# Fitting a nanobody to an archaeal DUF59 protein

The surface this nanobody covers has two parts: loops that mix polar and greasy side chains, and a largely hydrophobic patch on neighbouring helices. It belongs to a DUF59 domain-containing protein from Archaea.

Target sequence: MNKQEILRILEKIYDPEHPVSVVEMGIVEEDDIEIGEKVRVRFKPTSPFCPMGALIGVVIKYGLEKALNQEVDVEVKPGTHVNESMVNSMMKDRKRYEEIINRLISSGQMERFVKL

Starting nanobody: EVQLVESGGGVVQPGGSLRLSCAASGFIISESPMYWYRQAAGIERELIASINPNGFTYYVDSVKGRFTISRDNSENTMYLQMNSLRAEDTGLYYCAKGNGTFDLNSPDIISWFDVWGQGTLVTVSS

Predicted complex (target, then binder):
């Protein structure tokens, strides 16, 4: 598994507010991907105050984990959002994360954001 | 109170140009996702262009290369420059402010309450 494979998956993951991939929008760039024992991806919300910042993170994590069939660490790129520590804490809380995922799937909204 | 007022619509011949304006009040236009929608008679509004706070723009294929979205932050106004107009561009044009929220503590985790203007009519006819 390499960064190009991960980028190809991310090209099918879309911003909640625009029909454009997180790669095309610059939310995730190649240097934001770390491949070690576990994949880690950092993302930059569209503004420091974006109220959808956590949702972007959840959508990226779900899309990558589904495509790779393994756990992926997703976090806010340091210094790019006023609530980064709170968002990162939510991303690490597996119960909270799964509750959010289940709500997005059952409402049909996840299919709009992740088109693998 | 957030308000959006469109202007600049009118009657134009095929191949002509129009510039639409969306004057915003009650918020800073450069800090929100902003949209242009078009509604042809009898059907749902379609997204045709958008601009993000980071300046990224999107266009639906049918207007790409002919329409340009922009904003003037000093006037708190968004624009849609429409060139090479066709009969199929006839419709009511709305600007909209993205007002989506994601609240981890809310029963409805996502809220999509975009704010809309009244619309401005564009008629392309010979």

Residues are numbered sequentially along each chain, not by an antibody scheme. At the start, the binder's CDR1 and CDR2 loops gather around target residues Glu17 to Met25, while CDR3 reaches across to target Leu55, Ile100 and Arg103.

All structures and binding changes here are computed, not measured. Each mutant is built from, and compared with, the best design so far: the parent.

## 1. Glycine 100 to alanine, isoleucine 109 to proline

These two CDR3 mutations bring a loss in predicted affinity. In the parent, Gly100 only grazes target Glu17, Pro51 and Met52, while Ile109 rests against target Arg103. The mutant cannot be placed reliably, so its contacts offer no explanation, though proline's rigid backbone may distort the loop.

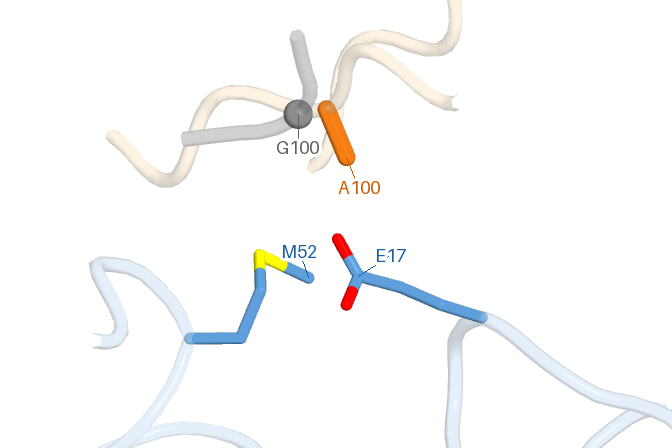
Glycine 100 to alanine near target Glu17 and Met52, with the old residue gray, the new one orange and the target blue. Only one of the repeated predictions is pictured each time, with dashes for its possible hydrogen bonds; only those that persist from model to model count as bonds in the text.

## 2. Asparagine 52 to alanine, glycine 100 to alanine

When these alanines enter the parent, predicted binding improves greatly. In CDR2, Ala52 keeps asparagine's contact with target His18 but gives up Met25. Nearby, binder Asn54 now settles against target Thr46 and forms a backbone-to-backbone hydrogen bond with it. Binder Ala100 meets target Met52, which binder Trp112 stops touching.

A smaller residue 52 may let CDR2 sit closer, and a methyl group suits greasy methionine, but neither mutation is tested alone. Both carry forward.

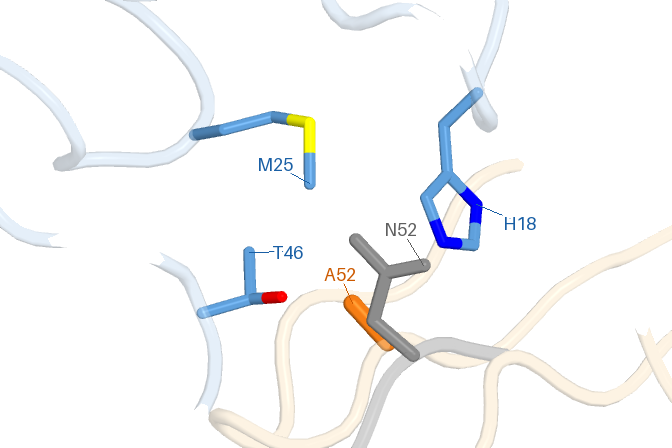
Asparagine 52 to alanine, with target His18, Met25 and Thr46.

## 3. Asparagine 54 to arginine, isoleucine 109 to valine

The binder carrying this pair is predicted to fall far short of the parent. Asn54 hydrogen-bonds to the target backbone at Met25 and Thr46, and Ile109 lies against target Ile100 and Arg103. No dependable structure of the mutant complex emerges. Arginine may fit poorly where compact asparagine sits, and valine offers less hydrophobic surface.

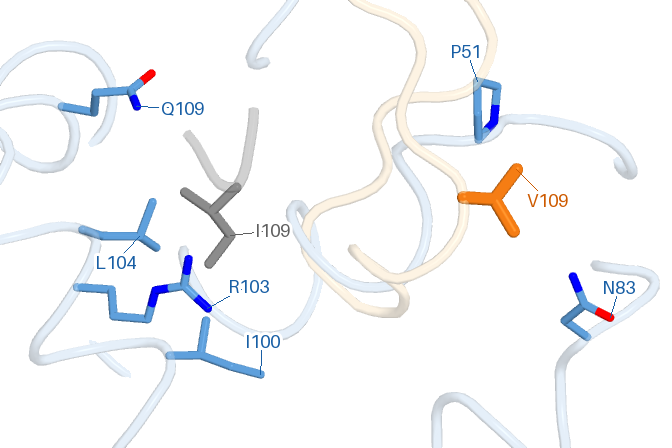
Isoleucine 109 to valine, laid onto the parent's pose near target Ile100, Arg103 and Leu104.

## 4. Phenylalanine 56 to asparagine, isoleucine 109 to leucine

The modelled affinity of this mutant trails the parent's by a wide margin. The ring of CDR2's Phe56 covers target Val20, Glu24 and Met25, which a small polar amide probably cannot do. Leucine also changes the branching beside target Ile100 and Arg103. With the mutant's placement uncertain, either could be responsible.

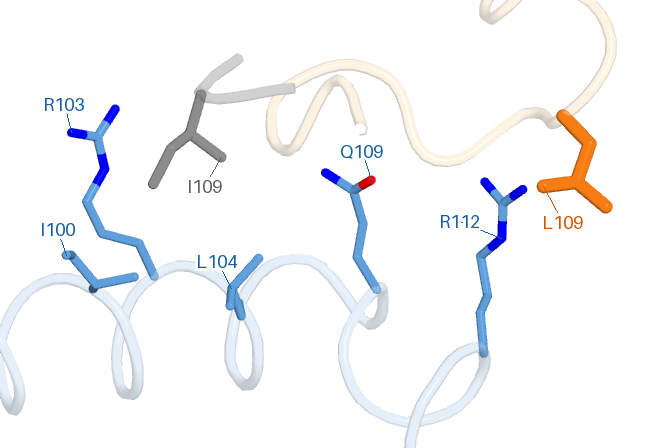
Isoleucine 109 to leucine, overlaid on the parent's pose beside target Ile100, Arg103 and Leu104.

## 5. Alanine 100 to tyrosine, phenylalanine 102 to tryptophan

These mutations are expected to render the binder much less potent. In the parent's CDR3, Ala100 touches target Met52, and Phe102 nestles among target Ala54, Leu55 and Ile100. Enlarging both may overcrowd this hydrophobic patch, though there is no trustworthy pose to confirm it.

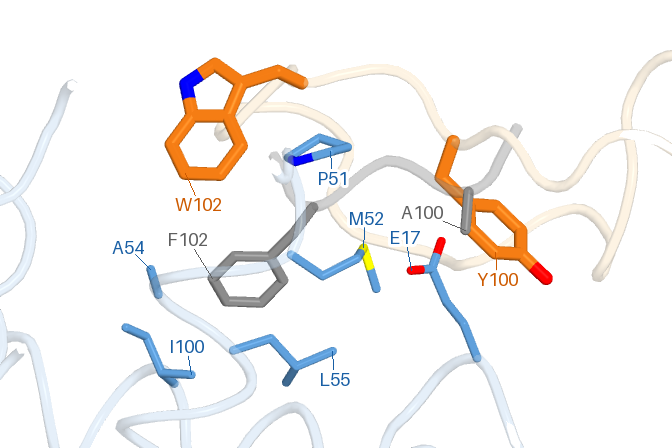
Alanine 100 to tyrosine and phenylalanine 102 to tryptophan on the parent's pose, with target Met52, Ala54, Leu55 and Ile100.

## 6. Isoleucine 109 to proline, phenylalanine 113 to threonine

This change seems to hurt predicted binding badly. Binder Ile109 leans on target Ile100 and Arg103, whereas binder Phe113 has no consistent target partner. The new contacts cannot be resolved. Proline 109 now appears in two losing mutants, which casts suspicion on it, but Phe113 could matter by supporting CDR3's shape.

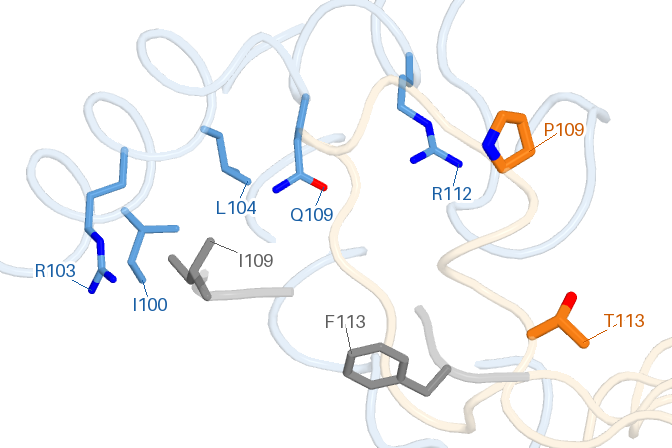
Isoleucine 109 to proline and phenylalanine 113 to threonine on the parent's pose, with target Ile100, Arg103 and Arg112.

## 7. Tyrosine 58 to leucine, tryptophan 112 to alanine

This mutant shows a large loss in predicted affinity. In CDR2, Leu58 still touches target Pro19 and Val20, as tyrosine does. In CDR3, Ala112 gives up tryptophan's contacts with target Pro16, Arg112 and Phe113, along with its hydrogen bond to target Gln109. The backbone of binder Pro107 also loses its bond to target Arg103. Removing either aromatic ring could account for the damage.

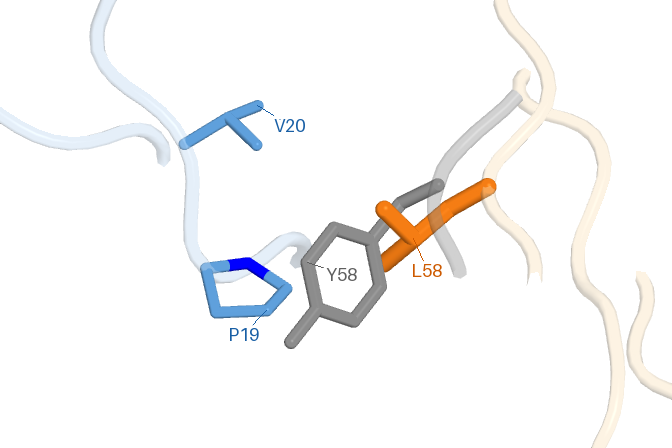
Tyrosine 58 to leucine, against target Pro19 and Val20.

## 8. Alanine 100 to proline, phenylalanine 113 to threonine

With these mutations in the parent, modelled binding weakens sharply. Proline replaces the alanine facing target Met52, removing a backbone NH and restricting the loop. No convincing bound arrangement is found, and since threonine 113 also features in mutant 6, that change outside the contact surface remains a suspect too.

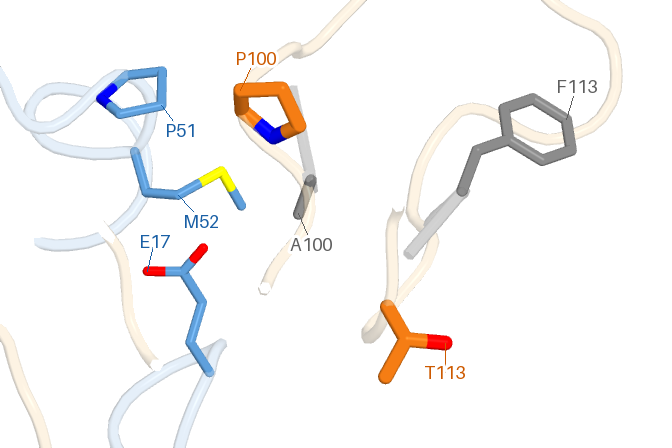
Alanine 100 to proline and phenylalanine 113 to threonine on the parent's pose, with target Glu17, Pro51 and Met52.

## 9. Leucine 104 to proline, tryptophan 112 to serine

Carrying these CDR3 mutations, the binder outperforms the parent in predicted binding. Pro104 retains leucine's contact with target Ile100 and its backbone hydrogen bond to Arg103. It no longer touches target Arg96, which instead hydrogen-bonds to binder Asn105. Ser112 keeps none of tryptophan's contacts.

Proline may hold the loop in a favorable shape, although its effect is not isolated. Tryptophan is evidently dispensable here, hinting that mutant 7 suffers partly from losing Tyr58. This mutant becomes the parent.

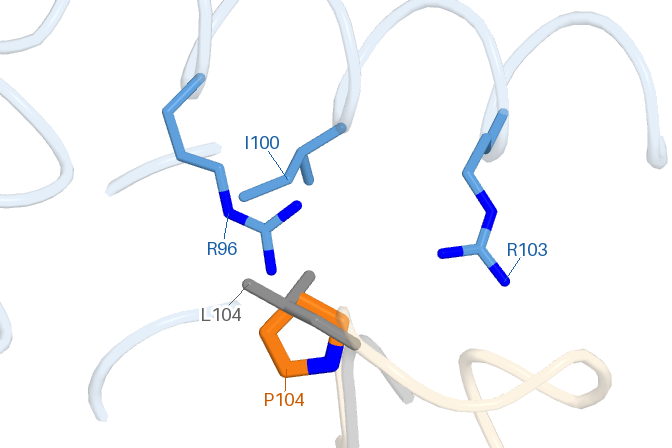
Leucine 104 to proline, with target Arg96, Ile100 and Arg103.

## 10. Serine 50 to threonine, isoleucine 110 to tryptophan

The computed affinity conferred by this pair lies far below the parent's. CDR2's Ser50 hydrogen-bonds to target His18, and CDR3's Ile110 sits among target Leu55, Leu104, Gln109 and Phe113. Tryptophan may be too big for that niche, and threonine's extra methyl could disturb the hydrogen bond. Without a reliable pose, both remain guesses.

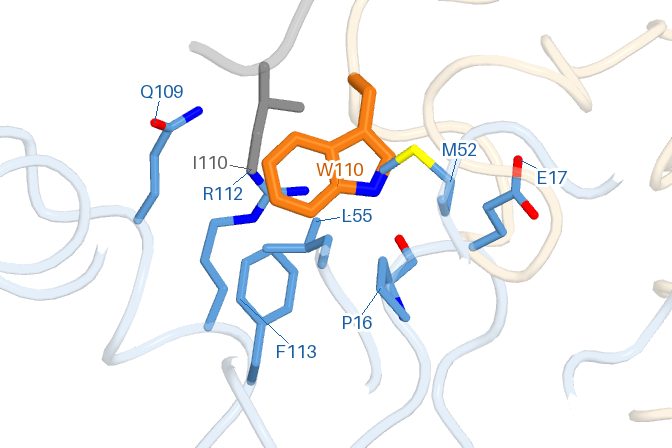
Isoleucine 110 to tryptophan, laid onto the parent's pose among target Met52, Leu55, Gln109 and Phe113.

## 11. Tyrosine 58 to histidine, isoleucine 109 to valine

These mutations may make the binder less potent, according to the prediction. His58 stays against target Pro19 and Val20, though with a smaller, more polar ring. Val109 keeps target Arg103 and Leu104 but no longer reaches Ile100, and binder Pro107 loses its backbone bond to Arg103. Thinner packing at either site could explain the decline.

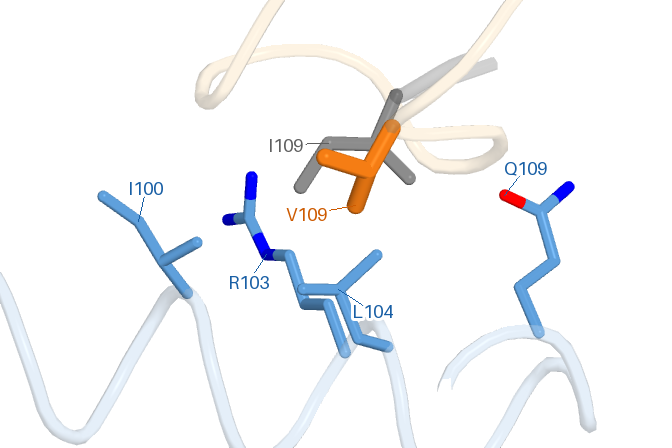
Isoleucine 109 to valine, with target Ile100, Arg103, Leu104 and Gln109.

## 12. Asparagine 54 to serine, alanine 100 to glutamine

This change appears to do great harm to modelled binding. Ser54 loses both of asparagine's hydrogen bonds and only brushes target Thr46, while binder Pro53 parts from target Ser47. Gln100 keeps target Met52 and adds a hydrogen bond to the backbone of target Pro16. Any benefit from that bond is apparently outweighed, plausibly by the loosening of CDR2.

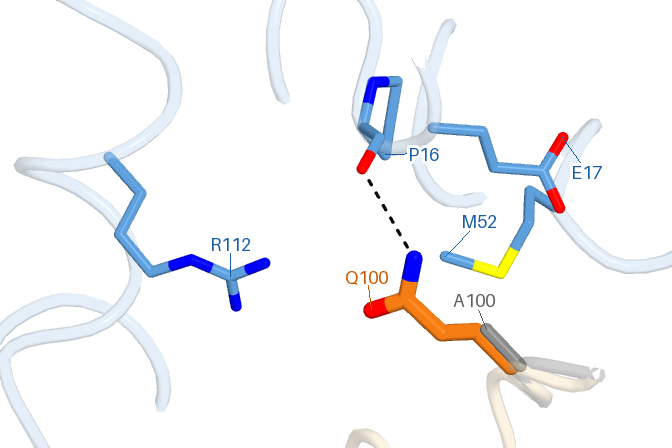
Alanine 100 to glutamine, with target Pro16, Glu17 and Met52.

## 13. Proline 33 to serine, phenylalanine 56 to tyrosine

This pair yields a gain in predicted affinity. In CDR1, Ser33 preserves proline's contact with target Glu17 and adds hydrogen bonds to Glu17 and His18. Tyr56 covers target Val20, Glu24 and Met25 as phenylalanine does, and also hydrogen-bonds to Glu24. Binder Ala52 now reaches target Thr46.

Each new hydroxyl finds a polar partner without sacrificing packing, which probably explains their joint effect. Both mutations carry forward.

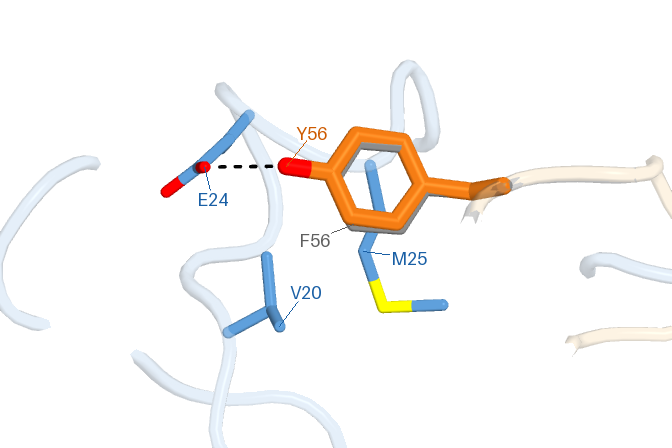
Phenylalanine 56 to tyrosine, with target Val20, Glu24 and Met25.

## 14. Asparagine 54 to tyrosine, isoleucine 109 to threonine

When the parent takes these mutations, predicted binding becomes much weaker. Tyr54 lies against target Thr46 and Ser47 but lacks asparagine's hydrogen bonds. It may push CDR2 away, since binder Ala52 and Pro53 both lose Thr46, and Pro53 also loses Ser47. The smaller, polar Thr109 has no lasting hold on target Ile100, Arg103 or Leu104.

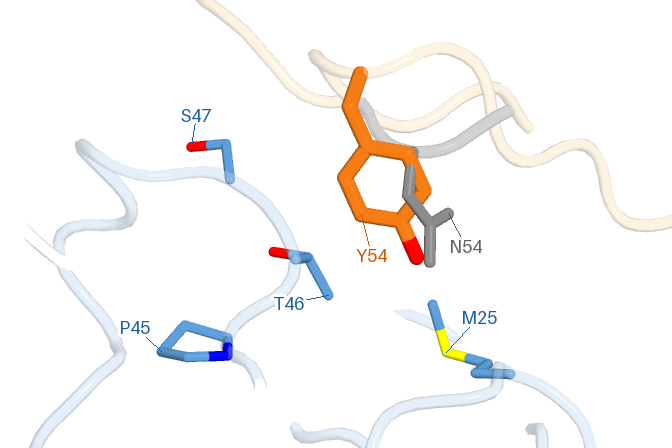
Asparagine 54 to tyrosine, with target Met25, Thr46 and Ser47.

## 15. Serine 33 to alanine, alanine 100 to leucine

With this pair, the binder underperforms the parent in computed binding. Ala33 still touches target Glu17 but loses the hydrogen bonds to Glu17 and His18, and binder Ala52 slips off target Thr46. Leu100 extends beyond target Met52 to Pro16 and Glu17, and binder Phe102 also gains Met52. The extra packing does not seem to repay the lost polar bonds.

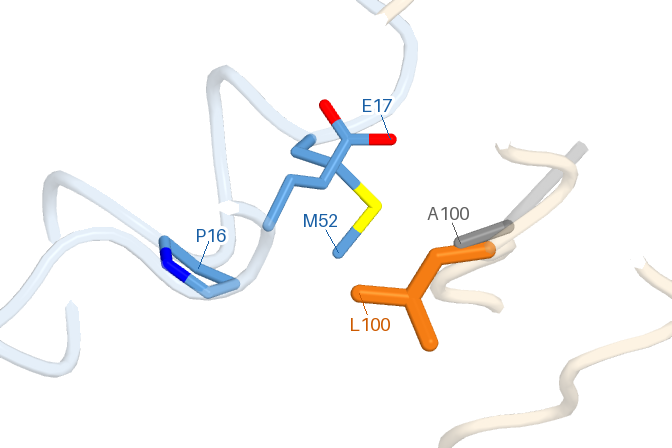
Alanine 100 to leucine, with target Pro16, Glu17 and Met52.

## What this target wants

The best design is mutant 13, predicted to bind far better than the starting nanobody. It combines Ala52 and Ala100, Pro104 and Ser112, and Ser33 and Tyr56.

Final sequence: EVQLVESGGGVVQPGGSLRLSCAASGFIISESSMYWYRQAAGIERELIASIAPNGYTYYVDSVKGRFTISRDNSENTMYLQMNSLRAEDTGLYYCAKGNATFDPNSPDIISSFDVWGQGTLVTVSS

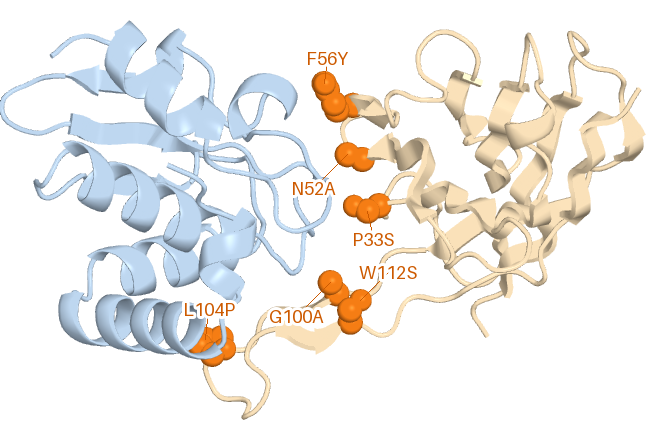
The final complex, with the target pale blue, the binder pale orange and side chains that differ from the start as orange spheres.

Because the mutations come in pairs, preferences at single positions are inferences. Around the target's loops, the predictions favor compact hydrogen-bonding residues: binder Ser33 and Ser50 at the target's Glu17 and His18, and Asn54 against the target backbone at Met25 and Thr46. Alongside these, they favor a small binder residue at 52 and tyrosines at 56 and 58, covering target Pro19, Val20 and Glu24.

On the helical patch, they favor keeping the binder's hydrophobic Phe102, Ile109 and Ile110, with a CDR3 backbone that hydrogen-bonds to target Arg103. Proline suits binder position 104 when paired with serine at 112, and alanine at 100 is enough to meet target Met52.

The changes to avoid in the binder are replacing Asn54 or Ile109, adding bulk at 100, 102 or 110, and removing the rings at 56, 58 or 113. Every mutant that makes one of them is predicted to bind worse than its parent.